Student: How does a small helical binder grip a surface where greasy side chains lie among charged ones? It has to cover the first kind without stranding the second away from water. The target is a TIGR04338 family metallohydrolase.

Target sequence: MTARDTQRGRVYAAEQFVRTMFDRAAQHSSRAIDLFGTQLTLPPEAKFGSVESVQRYVDDVLARVGAAPVTVRARRGAAAAHYENVAGAAVIAVPEGSGTWALRELVVLHELAHHLCPDGPAHGPGFVSTYCELCATVMGPEVGLVLRMVYAKEGVG

Starting minibinder: SRREEAIRVIEEYLREFEDFDFDREDLSDEERENYLRYRGSLMLLLVIVERDKDGNEEGFDEAIEFIEEVLAEDPDLPEEYKERLRSIRDILKS

In silico complex, binder last:
């Protein structure tokens, strides 16, 4: 029996808020934001047009952080990305089609954080720390800071 | 003031989610995403409106623009939530 994933909903709420901020920044000429009194500039977020492009991105990230490989595949009939590890075979399944929420950098890095933090509750403090550090490393320190600020606001431990 | 009224209404709508269980087994992935997007929009709207606490209205124009973007870009958002966003917009325009 794995530990209960008691903050999953709050994690998803926090991350949706962050994705909304990135979507808004992408629509405007300035990426500068004032979040809870802190001035930040959001970097661009990569978007992916294919499963192959997600695979290349995942390979590059995992090579950079020195972690074991993950296979990216299409996920039939679903709107959300998913990480699984069955018998040592690590997979990120992404919905097909360009422009879906599942085909964006923040979502792919969320699934990679599961790969990098396999122990404990799926969305526990270990996952949260891993995801923040991964985003800071890959996308820039501002993204890690935004995630930490929003997680704190949402009561995520 | 309009700012105080808008904040009060946004916070009232956010309180609906205070004990909400986004992990309920009876929610589809689509339903959960709609709730999360709506709540996220309310949170960001609150941030924008509170930024202009000294009474200037530049944040009001930004908040109105954001609401109009959400209404235009999320056709699947439940009509009740759309009406709530319009209500906030009307307060800001008053």
């Amino acid at each position: 029996m794995t530990a209960r994933d008691t903050q999953r909903g709050r994690v998803y709420a926090a991350e949706q808020f962050v994705r909304t901020m990135f979507d808004r920044a992408a629509q405007h000429s300035s990426r500068a934001i004032d979040l809870f009194g802190t001035q930040l500039t959001l970097p661009p977020e990569a978007k992916f047009g294919s499963v192959e492009s997600v695979q290349r991105y995942v390979d590059d990230v995992l090579a950079r952080v020195g972690a074991a490989p993950v296979t990216v595949r299409a996920r039939r009939g679903a709107a959300a990305a998913h990480y699984e590890n069955v018998a040592g075979a690590a997979v990120i399944a992404v919905p097909e089609g360009s422009g879906t929420w599942a085909l964006r950098e923040l979502v792919v890095l969320h699934e990679l954080a599961h790969h990098l933090c396999p122990d404990g509750p799926a969305h526990g403090p270990g996952f949260v720390s891993t995801y923040c550090e991964l985003c800071a490393t890959v996308m820039g320190p501002e993204v890690g800071l935004v995630l930490r600020m929003v997680y704190a606001k949402e009561g995520v431990g | 003031s309009r700012r105080e009224e808008a904040i009060r209404v946004i916070e009232e709508y956010l309180r609906e989610f205070e004990d909400f269980d986004f992990d309920r087994e009876d929610l589809s992935d689509e339903e959960r995403e709609n709730y999360l997007r709506y709540r996220g929009s309310l949170m960001l709207l609150l941030v924008i409106v509170e930024r202009d606490k000294d009474g200037n209205e530049e944040g009001f124009d930004e908040a109105i623009e954001f609401i109009e973007e959400v209404l235009a870009e999320d056709p699947d958002l439940p009509e009740e939530y759309k009406e709530r966003l319009r209500s906030i917009r009307d307060i800001l325009k008053s």

Tutor: Every structure and binding effect discussed here is computed, not measured.

Student: The starting sequence is our working design. What does L36I+I48L+E69L do, in helices 2 and 3?

Tutor: The start has no reliable placement on the target, so the old contacts are unknown. This variant is expected to hurt. It cannot be placed either, which leaves the result unexplained.

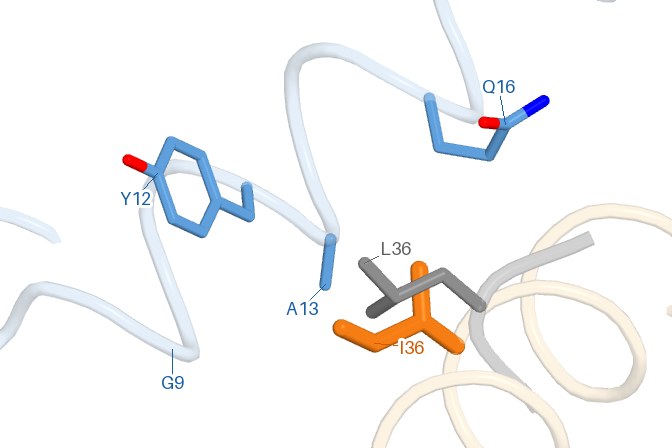
Binder change L36I near target Y12, A13 and Q16, with the old side chain gray, the new one orange and target residues blue. Only one of the repeated predictions is pictured each time, with dashes for its possible hydrogen bonds; a bond that most other predictions lack is treated as absent in the text.

Student: What about D23L+I48K+R51D, in a loop and helix 2?

Tutor: Again the old contacts are unknown. The calculation disfavors it, with no dependable interface to say why.

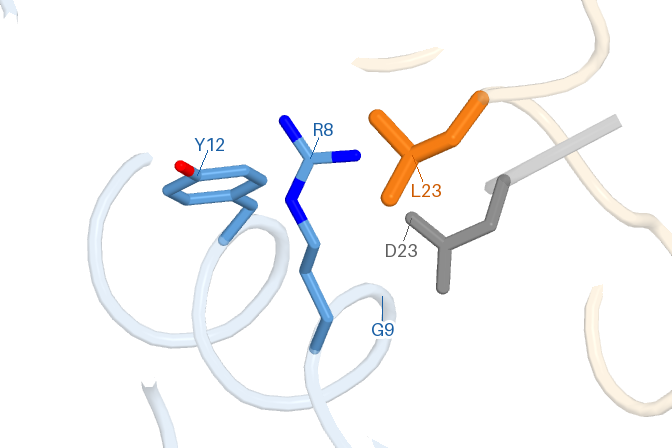
Binder change D23L near target R8, G9 and Y12.

Student: And G40N+R51Q, both in helix 2?

Tutor: Neither old residue has a known partner. The modelled interaction gets much stronger, and this becomes the working design. Binder N40 hydrogen-bonds to the backbone of target A13 and rests against F17, while binder Q51 bonds to the backbone of target A32. The amides may fix the helix at separate points, though neither earns the credit alone.

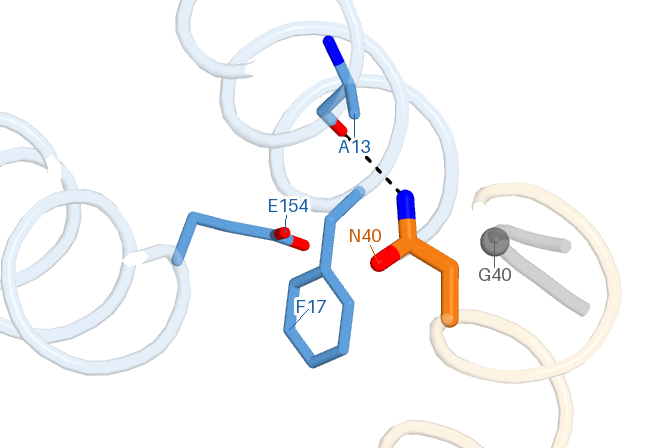
Binder change G40N near target A13, F17 and E154.

Student: How does F22Q+L44K fare?

Tutor: Binder F22, in the loop, touches target R10, and L44 in helix 2 covers target F17 and T20. The pair is predicted to be strongly deleterious. No convincing complex remains, plausibly because lysine brings charge onto a greasy patch.

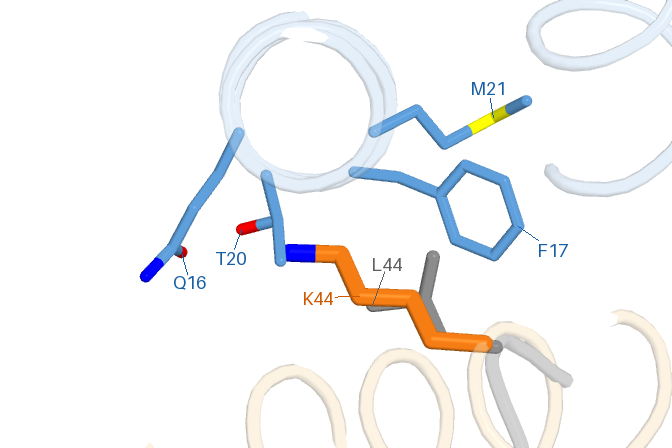
Binder change L44K, overlaid on the earlier pose, near target F17, T20 and M21.

Student: What happens with R3V+R15K+F22A?

Tutor: Both arginines sit in helix 1 without lasting target contacts, while F22 leans on target R10. The modelled interaction gets weaker. Binder A22 finds no steady partner, and binder E62 loses its packing against target R24, which may contribute.

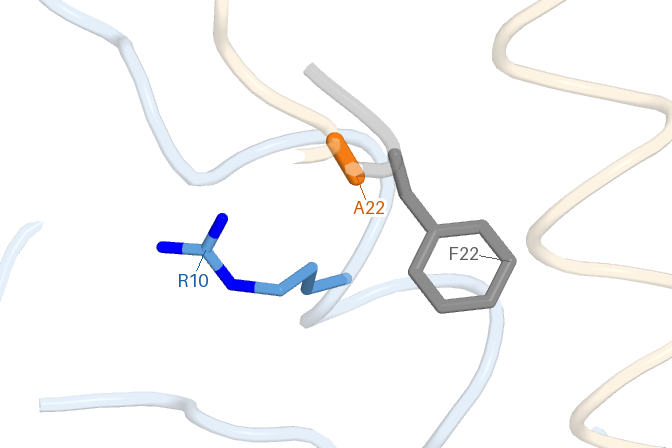
Binder change F22A near target R10.

Student: Within helix 2, what of L36I+N40R+M43Y?

Tutor: Binder L36 touches target A13, N40 bonds to that residue's backbone, and both N40 and M43 meet target F17. This is expected to hurt badly. The binder's placement becomes uncertain; perhaps the larger side chains crowd F17.

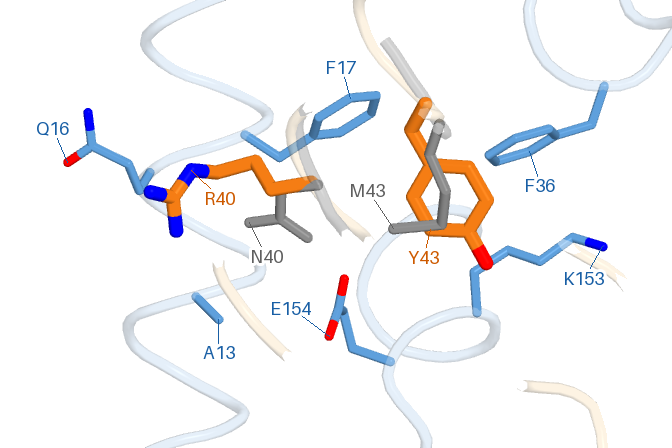
Binder changes N40R+M43Y near target A13, F17 and K153.

Student: And D23L+L36S+R39W?

Tutor: Binder D23 forms a salt bridge with target R10, and L36 touches target A13. Binder R39 pairs with target E154 and bonds to the backbone of K153. The calculation strongly disfavors the variant. It has no trustworthy pose, possibly because both charge pairs are removed.

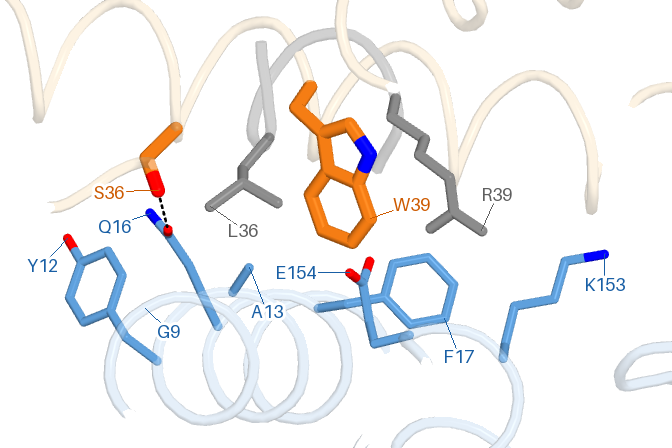
Binder changes L36S+R39W near target A13, K153 and E154.

Student: How about R15K+F22A+L36I?

Tutor: Binder R15 has no steady partner, F22 meets target R10, and L36 meets target A13. The combination is predicted to be highly beneficial and becomes the working design. A22 now fits against target G9 and R10, and I36 against target Y12 and A13. Binder D21 pairs with target R10, and binder D23 reaches target Q7 and the R8 backbone, although binder R39 loses its backbone bond.

Student: Haven't all those changes appeared in losing variants?

Tutor: Yes, in different company. Alanine may let the loop settle closer when isoleucine adjusts the neighboring packing, but no change is tested alone.

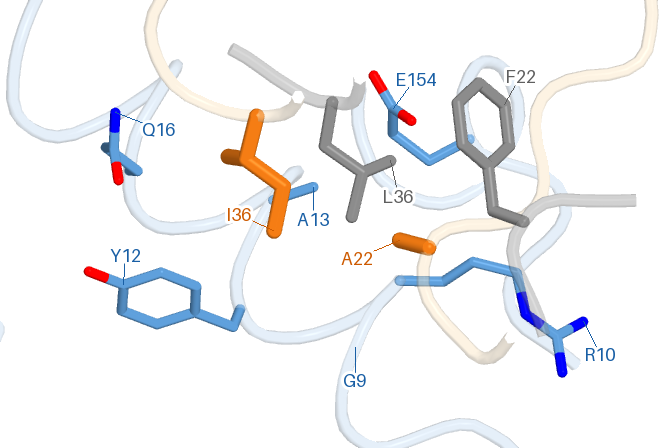
Binder changes F22A+L36I near target G9, R10, Y12 and A13.

Student: What does A22N+E65D+E69P do?

Tutor: Binder A22 lies against target G9 and R10. In helix 3, E65 grazes target Q27 and H28, and E69 hydrogen-bonds to Q27. The modelled interaction gets far weaker, with no reliable arrangement left. Proline probably disrupts the helix, and asparagine may fit the loop poorly.

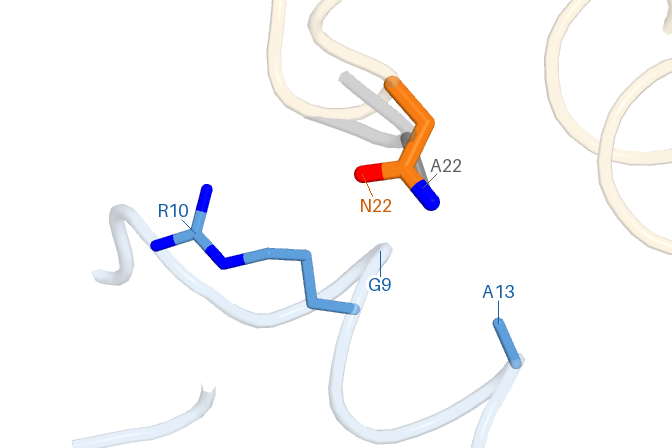
Binder change A22N near target G9, R10 and A13.

Student: And E33D+V47I+P78E?

Tutor: In helix 2, E33 brushes target Y12 and V47 contacts target F36; the binder's loop residue P78 has no steady partner. The prediction is roughly neutral, so the working design stays. I47 meets target I33, while binder D33 and E78 hold nothing. Contacts gained and lost elsewhere may cancel out.

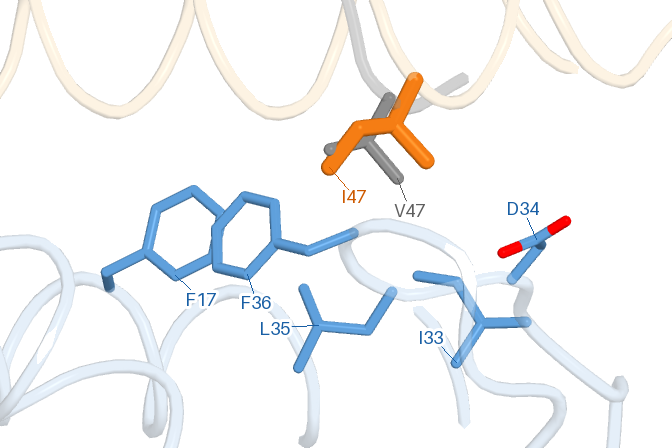
Binder change V47I near target I33, L35 and F36.

Student: In helix 3, what about E69L+E73K?

Tutor: Binder E69 hydrogen-bonds to target Q27, and E73 makes no lasting contact. The pair is expected to help and is carried forward. L69 lies across target D23, R24 and Q27, and K73 forms a salt bridge with target D23. Binder I36 gains target Q16 and L44 gains target M21, though binder D21 loses its bridge. Broader packing and a complementary charge could both contribute.

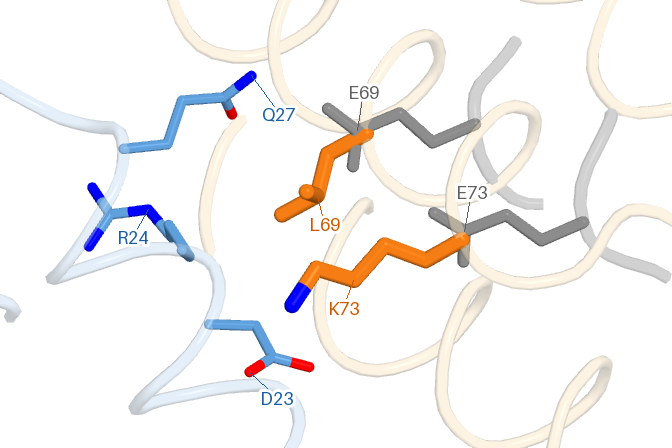
Binder changes E69L+E73K near target D23, R24 and Q27.

Student: How does D23N+R37L+L69P come out?

Tutor: Binder D23 bonds to the backbone of target R8, G9 and R10 and pairs with R10's charge. R37 in helix 2 skims target Q16, and L69 covers target D23, R24 and Q27. The variant is heavily disfavored by the calculation and cannot be placed with confidence. Losing the aspartate's charge and putting proline in a helix are both plausible causes.

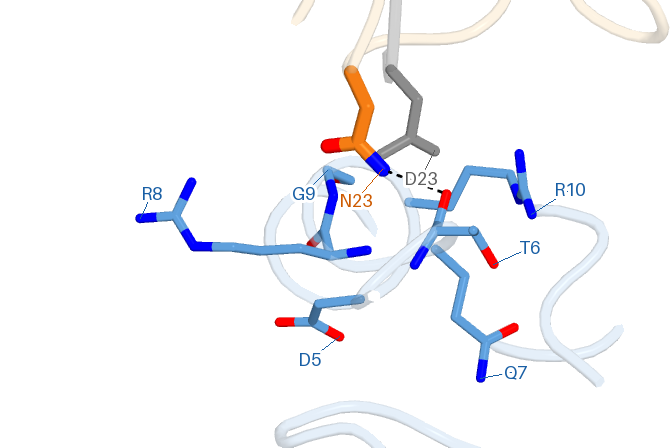
Binder change D23N near target R8, G9 and R10.

Student: What of I48L+E62D+K73Y?

Tutor: Binder I48 touches target R24, E62 in helix 3 pairs with R24 and bonds to target H28, and K73 pairs with target D23. These changes are predicted to be severely deleterious. No dependable pose survives; the shorter aspartate may fall short of its partners, and tyrosine cannot replace lysine's charge.

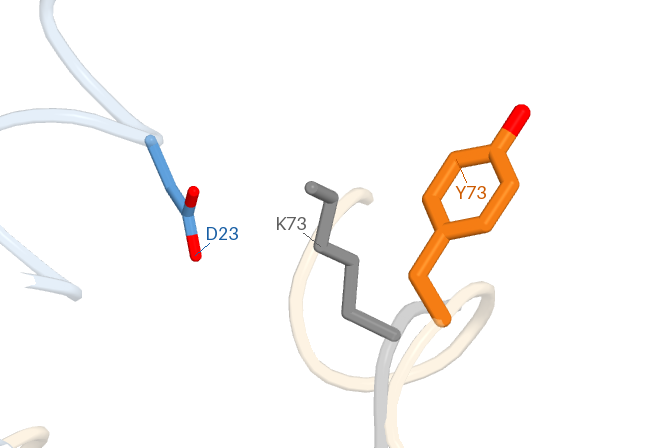
Binder change K73Y, overlaid on the earlier pose, near target D23.

Student: And E25D+Y35I+D52Y?

Tutor: Binder E25 and D52 are in loops and Y35 is in helix 2, all without steady target contacts. The calculation favors this variant, making it the working design. Y52 only grazes target H28, and D25 and I35 have no regular partners. Binder E33 now rests against target Y12, but the contacts do not clearly explain the gain.

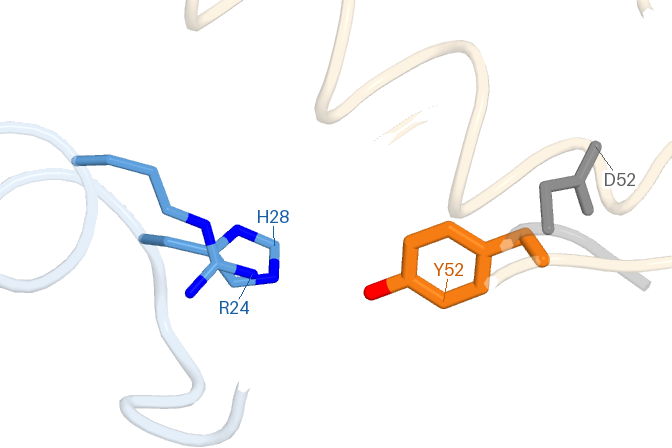
Binder change D52Y near target R24 and H28.

Student: What happens with D23E+E33D+E62K?

Tutor: Binder D23 holds the target backbone from R8 to R10, E33 hydrogen-bonds to target Y12, and E62 engages target R24 and H28. This is expected to hurt greatly, and the binder no longer settles convincingly. Lysine probably repels R24, while altering the acids' lengths may misalign their hydrogen bonds.

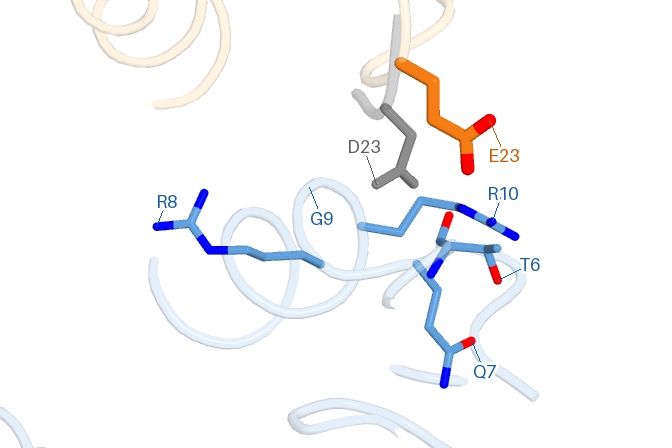
Binder change D23E, overlaid on the earlier pose, near target R8, G9 and R10.

Student: Which design is best overall?

Tutor: The one carrying R15K+F22A+E25D+Y35I+L36I+G40N+R51Q+D52Y+E69L+E73K. Its interface is confidently modelled, and its predicted binding is far better than the start's.

Final sequence: SRREEAIRVIEEYLKEFEDFDADRDDLSDEERENIIRYRNSLMLLLVIVEQYKDGNEEGFDEAIEFIELVLAKDPDLPEEYKERLRSIRDILKS

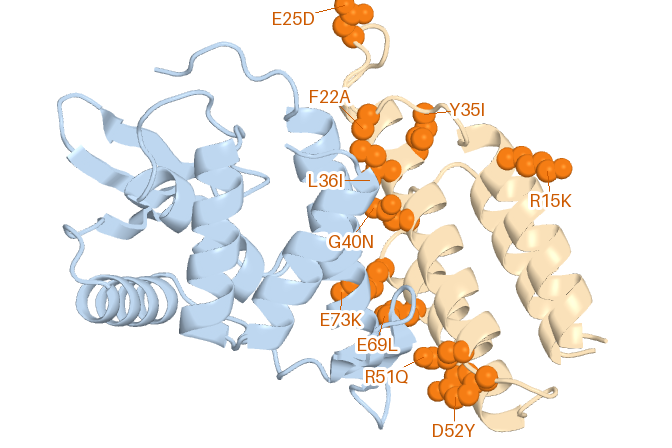
The final complex, with the target pale blue, the binder pale orange and side chains that differ from the start as orange spheres.

Student: So what does this target want from a binder?

Tutor: The predictions favor a helix with a nonpolar face: binder I36 on target Y12 and A13, M43 and L44 around target F17, and V47 against target I33 and L35. Amides accompany that face, with binder N40 bonding to target Q16 and the A13 backbone, and Q51 now to the backbone of target D34. From helix 3, F66 and L69 cover the target stretch between T20 and Q27.

Around that core, they favor matched charges: binder D23 with target R10 and its nearby backbone, R39 with target E154, E62 with target R24, and K73 with target D23. A small residue at binder position 22 suits the final design, but depends on context.

Since the changes come in groups, the warnings are inferences. The predictions argue against charge or extra bulk beside target F17, proline in helix 3, and removing, reversing or resizing the charged side chains in those pairs.